# Designing a minibinder for a site-specific integrase

The binder covers a largely helical surface of a site-specific integrase from Enterobacterales, where leucines and aromatic side chains lie among charged and polar ones. None of these binders has been made or tested; all structures and outcomes are computed.

Target: KPPSPEALYLSGLSQTLRQYTTAYLEHLTATNHSPRTVEGYGERLRPFVTWCEERGLTQAAQVSLAVLEAYQRHLHGYRKADGKPLAQGGQLNRLTAIRMLFRWLL

Starting binder: MRRRAAEEFGLSEREIAEARRALDDLDFLIIRAFGKFAERMERRRERNGPKDPEEERAIDRFLAYFPSILRHLPPDALRRARR

Folding the sequences together gives this model.
């Protein structure tokens, strides 16, 4: 069932990065993107949202340059379960996904 | 007329302005990061090309999503990213 207009208005009052990410992924599904592509965006965006939430950053307005630079440093130092770093292209793609979320929002 | 998701979520004009600053900051960081990435790929090609197919796919994905950004890069931004 689609939510009512009132439910959509009330859900907007929370104004969280997690909710924007969920809505963005639904938007991609609805606009000619394959499920594999949408899943890839989710894999790139959800770690950013989780990283922000761990630091008390839940709203788009809280994403300052300092926050983004800290996340960039986090990606640079991140080690996967196998102990290997993210490739530089992978780090770039994660920043790019965040940019696409914000572009869609605005 | 464009409809913005921020309007559907009820963001105030102040909140939209702050988020737009984040978008501008992301453009700057991505351009700088891409410059450093491109320098490394260029050096690898001079020494027998890249050996990591994940990086090649990342380049392809990035270029598919941001070809217009590359056309708008100032030459100085790319040179600064190389330093």
């Amino acid at each position: 069932k689609p939510p009512s207009p009132e439910a959509l208005y009330l859900s907007g009052l929370s104004q969280t990065l997690r909710q924007y990410t969920t809505a963005y992924l639904e938007h991609l599904t609805a606009t000619n993107h394959s499920p594999r592509t949408v899943e890839g965006y989710g894999e790139r965006l959800r770690p950013f949202v989780t990283w922000c939430e761990e630091r008390g950053l839940t709203q788009a307005a809280q994403v300052s340059l300092a926050v983004l630079e800290a996340y960039q440093r986090h990606l640079h130092g991140y080690r996967k379960a196998d102990g290997k770093p993210l490739a530089q292209g992978g780090q770039l793609n994660r920043l790019t996904a965040i940019r696409m979320l914000f572009r869609w929002l605005l | 007329m464009r409809r913005r998701a921020a309007e559907e979520f009820g963001l105030s004009e102040r909140e939209i302005a702050e988020a737009r600053r984040a978008l501008d900051d992301l453009d700057f960081l991505i351009i700088r990061a891409f410059g450093k990435f491109a320098e490394r790929m260029e050096r690898r090609r001079e020494r027998n090309g890249p050996k990591d197919p994940e990086e090649e796919r990342a380049i392809d994905r990035f270029l598919a999503y941001f070809p217009s950004i590359l056309r708008h890069l100032p030459p100085d931004a790319l040179r600064r990213a190389r330093r």

Every change is made in the binder and judged against the working design, the best so far.

## Helix 2 and its flanking helices

A colleague expects F to H at position 37 to weaken binding. Do you agree?

Result: Yes, predicted binding falls. H37 still rests against target Q88, but binder A19 and L23 lose target F102. The smaller, more polar ring may pack less well.

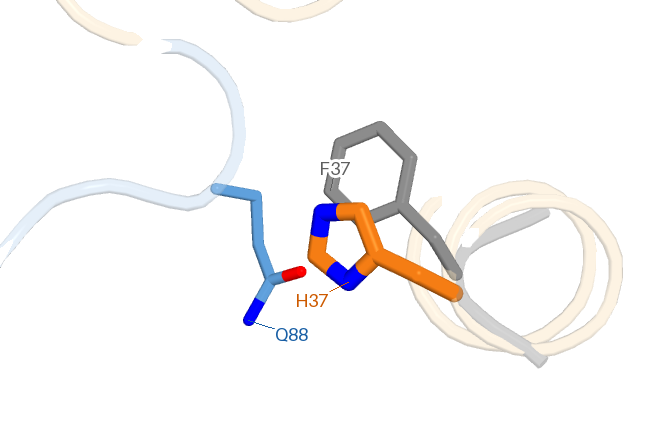
F to H at position 37 beside target Q88, overlaid, with the old side chain gray, the new orange and the target blue. Throughout, dashed lines are the polar contacts of just the one model drawn; only those that persist from model to model count as bonds in the text.

Do A to L at position 6, L to F at 11 and L to M at 26 leave binding unchanged?

Result: No, predicted binding drops sharply, with no reliable placement on the target. Originally, binder A6 and L11 meet target L105, and binder L26 sits among target L68, I98, R99 and F102. Crowding is plausible, but no single change can be blamed.

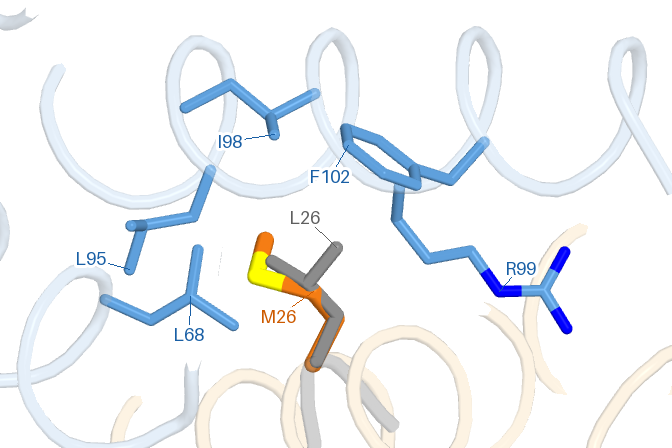
L to M at position 26 with target L68, I98, R99 and F102.

Is binding impaired by A to Q at position 58?

Result: No, it is predicted to be preserved. Neither side chain keeps in contact with the target from this spot in helix 3. The working design stays.

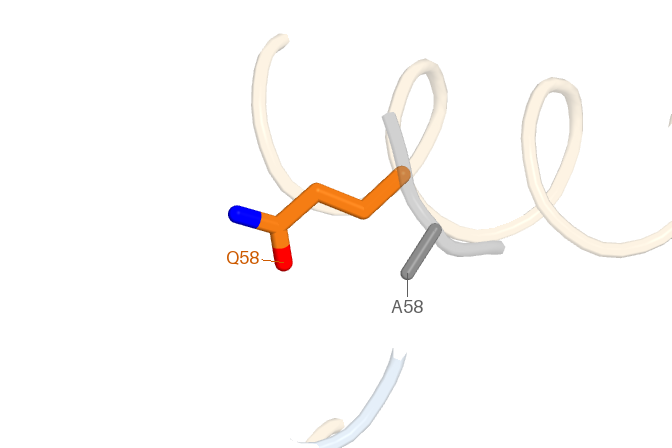
A to Q at position 58, overlaid, with no target residue nearby.

Is your colleague right that L to K at position 29 weakens binding?

Result: Yes, greatly, in the prediction, and the binder's placement becomes uncertain. Binder L29 packs against target L65, L68 and E69. Lysine could pair with the glutamate, but probably suits the leucines poorly.

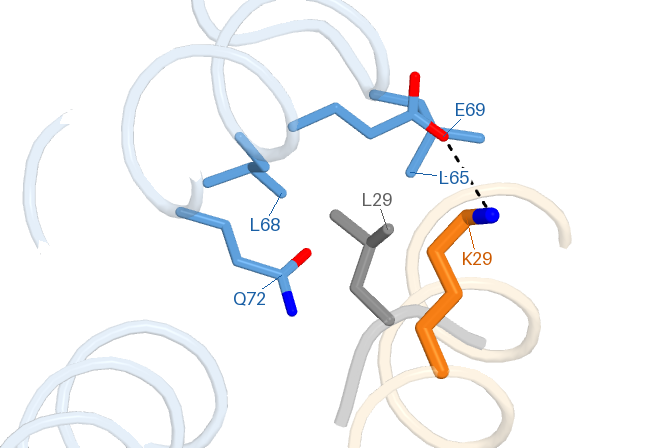
L to K at position 29 with target L65, L68, E69 and Q72.

## Helix 1 and the groove under helix 2

Does binding stay the same with F to W at position 9, L to F at 11 and E to D at 18?

Result: No, modelled binding is far weaker. Binder W9 trades target L105 for Q15, while F11 and D18 keep their predecessors' partners. Binder A19 loses target F102. The larger rings may fit poorly together.

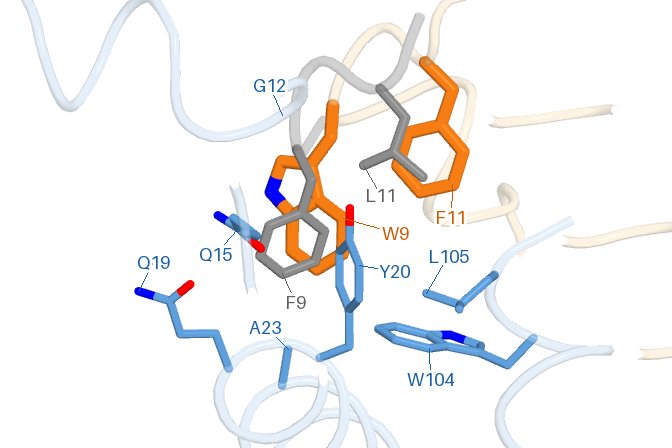
F to W at position 9 and L to F at 11 near target Y20, W104 and L105.

Is binding impaired by E to R at position 18, A to I at 19 and A to Q at 33?

Result: Not at all; predicted binding improves, and this becomes the working design. Binder R18 keeps target A61, and I19 adds target A60 to F102 and L106. Where A33 only grazed the surface, Q33 hydrogen-bonds to target Q72, Q88 and Q91. Fuller packing and amide pairing may both help, though their shares are unknown.

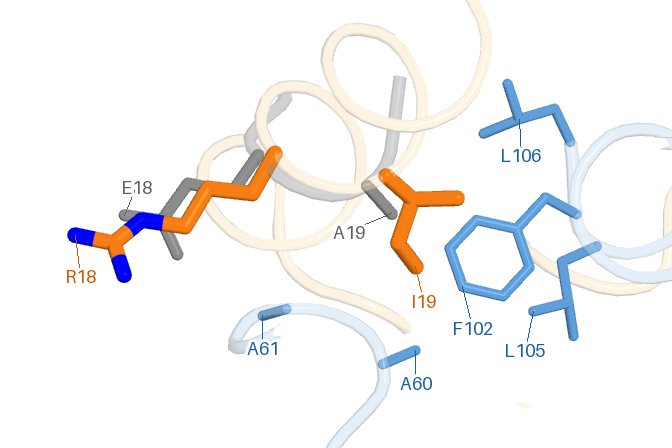
E to R at position 18 and A to I at 19 with target A60, A61, F102 and L106.

Your colleague doubts F to L at position 9, L to D at 23 and L to S at 29. Do they weaken binding?

Result: Yes, the predicted loss is large, and no dependable arrangement emerges. Binder F9 had packed against target Y20, W104 and L105, L23 against target R99 and R103, and L29 against target L65 and L68. Each change removes nonpolar surface, a likely cost.

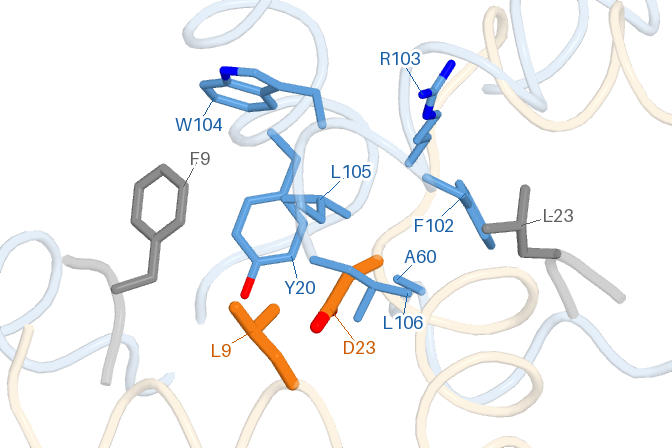
F to L at position 9 and L to D at 23, overlaid, near target Y20, R103 and W104.

Do L to E at position 29, I to V at 30 and P to I at 74 leave binding unchanged?

Result: No, computed binding falls steeply, without a settled placement. Binder I30 had covered target L92 and L95, while loop residue P74 only brushed target R99. Position 29 again turns polar, and glutamate might also repel target E69.

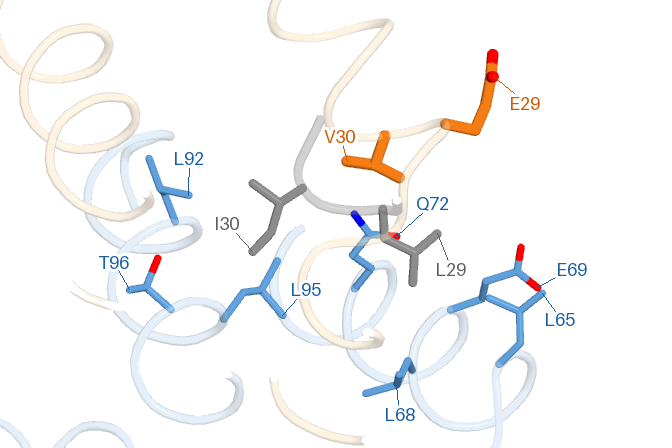
L to E at position 29 and I to V at 30 near target L65, E69, L92 and L95.

Is binding impaired by A to V at position 6, L to A at 26 and I to L at 30?

Result: Yes, severely, in the model. Binder V6 lacks A6's backbone hydrogen bond to target L105, and L30 moves from target L92 toward T96 and R99. Binder A26 gives up target L68, L95 and I98, possibly leaving a hollow.

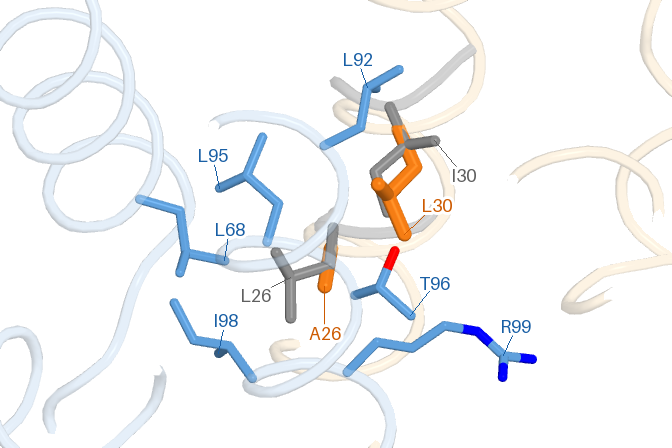
L to A at position 26 and I to L at 30 with target L68, L95, I98 and R99.

Would A to D at position 22 weaken binding, as your colleague thinks?

Result: Yes, predicted binding is much poorer. Binder A22 rests on target F102; D22 instead hydrogen-bonds to the backbone of target L65, and the binder shifts. This nonpolar spot probably cannot accommodate a larger, charged group.

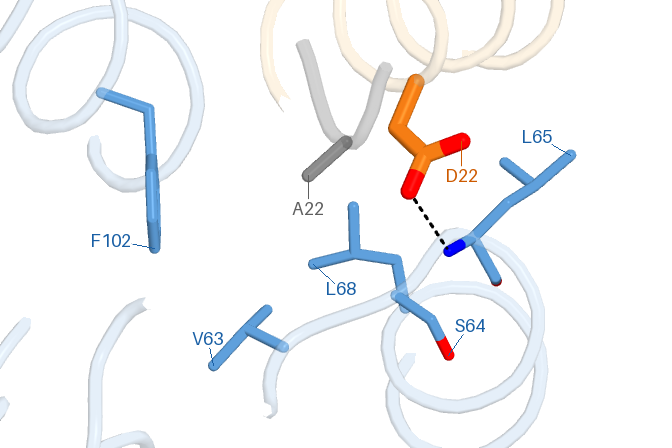
A to D at position 22 with target L65, L68 and F102.

## The rim and positions beyond it

Does R to M at position 20 leave binding unchanged?

Result: Yes, roughly, in the prediction. Both side chains pack against target L106, suggesting that the charge matters little. The working design keeps R20.

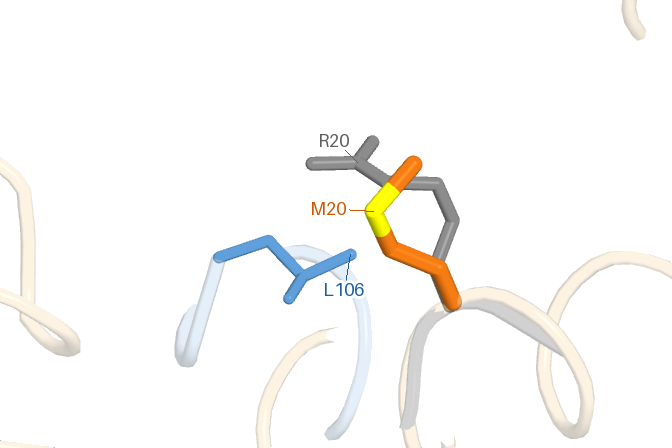
R to M at position 20 beside target L106.

Is binding impaired by A to V at position 64?

Result: No, predicted binding is enhanced, and V64 joins the working design. Neither residue steadily touches the target from helix 3, so direct contacts do not explain the gain.

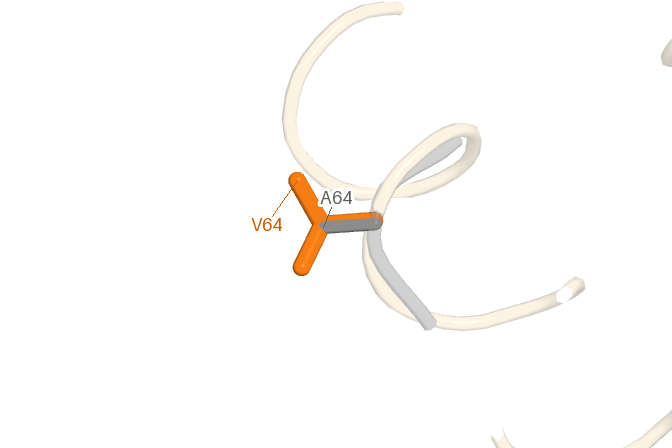
A to V at position 64, with no target residue nearby.

Your colleague expects weaker binding from D to H at position 25, K to L at 36 and L to A at 78. What is your view?

Result: The model agrees, by a wide margin. Binder H25 touches target L65 as D25 did, and the other positions make no lasting target contact. Binder A5 loses target W104, but the cause of the drop is unclear.

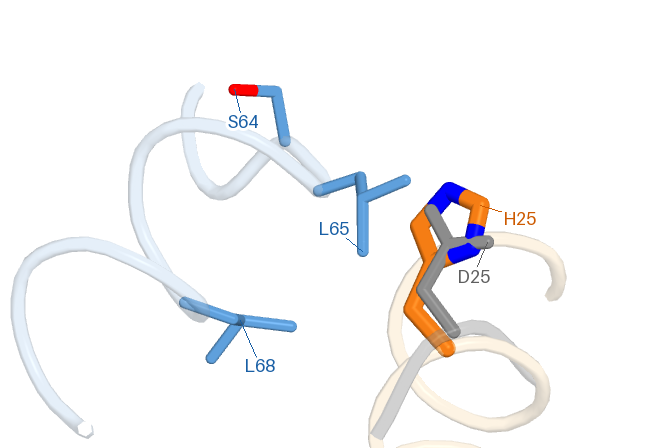
D to H at position 25 with target S64, L65 and L68.

Is binding unchanged by I to L at position 16, K to L at 36 and R to E at 40?

Result: No, it is predicted to be far weaker. Position 16 still just skims target L106, and the others have no steady partner. Yet binder L26 loses target L95, and binder F34 loses target Q88 and Q91, suggesting an indirect effect.

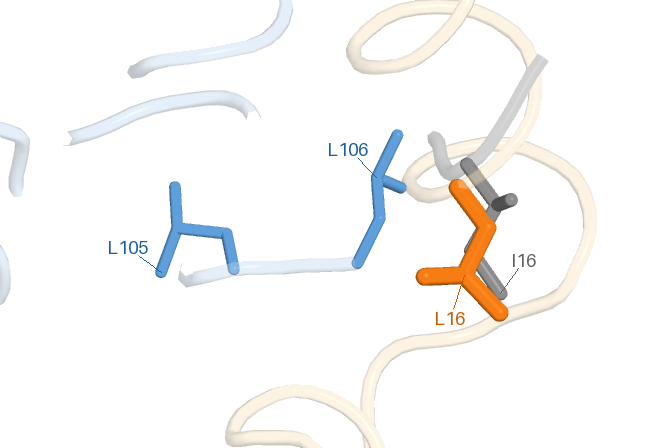
I to L at position 16 near target L105 and L106.

Is binding impaired by R to E at position 40 alone?

Result: Yes, heavily, in the prediction. Binder L26 and F34 lose those same contacts, so this change could account for the previous drop. Lacking a steady target contact, the reversed charge may act through helix 2 or over a distance.

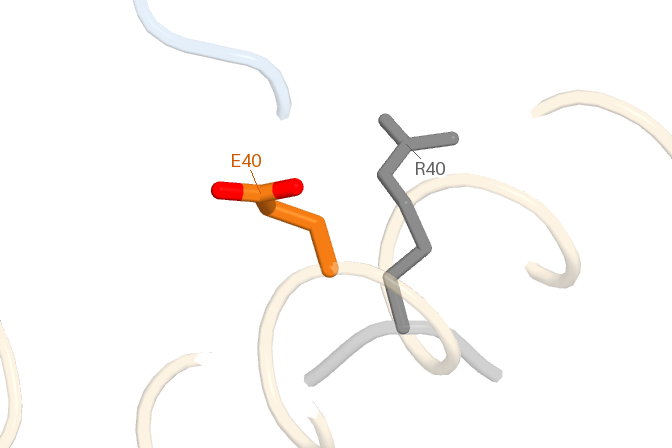
R to E at position 40, overlaid, with no target residue nearby.

Is your colleague right to expect weaker binding from D to H at position 25, R to E at 40 and E to G at 56?

Result: Yes, computed binding is much weaker. Binder H25 extends beyond target L65 to L68 and hydrogen-bonds to target E69, but binder L26 again loses target L95. Positions 40 and 56 have no steady partner. Any benefit from the new bond appears too small to offset E40.

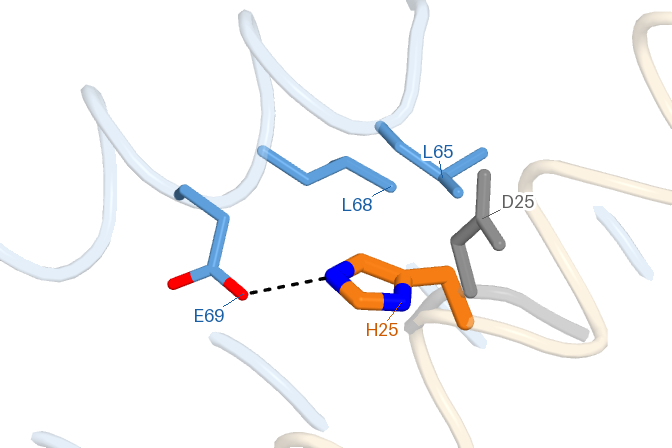
D to H at position 25 with target L65, L68 and E69.

## What this target wants

The best design carries R18, I19, Q33 and V64, and is predicted, with a confidently modelled interface, to bind far better than the start.

Final binder: MRRRAAEEFGLSEREIARIRRALDDLDFLIIRQFGKFAERMERRRERNGPKDPEEERAIDRFLVYFPSILRHLPPDALRRARR

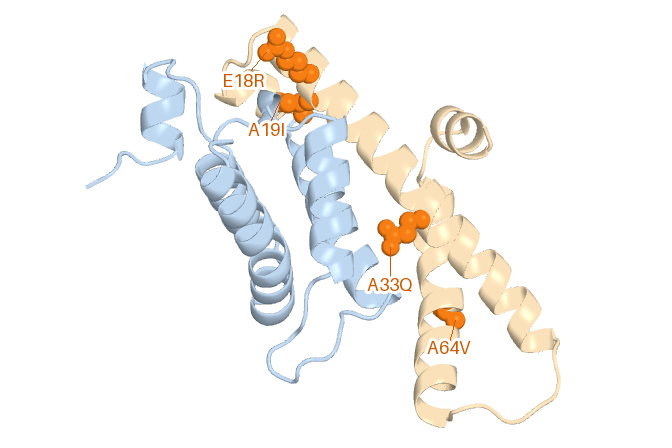
The final complex, target pale blue and binder pale orange, with changed side chains as orange spheres.

The predictions favor a nonpolar face on helix 2: binder I19 and small A22 against target F102, L26 against target L68, L95 and I98, L29 against target L65 and L68, and I30 against target L95. Binder F9 covers target Y20, W104 and L105, while F34, F37 and F62 gather around target Q88 and L92.

Polar partners border this face: binder Q33 meets the target's glutamines, D27 pairs with target R99, and R32 with target E69. Positions 20 and 58 tolerate the replacements tried, and valine is favored at 64.

The predictions argue against aspartate at 22, lysine at 29, histidine at 37 and glutamate at 40. Combinations that shrink the nonpolar anchors or enlarge position 11 also fare poorly.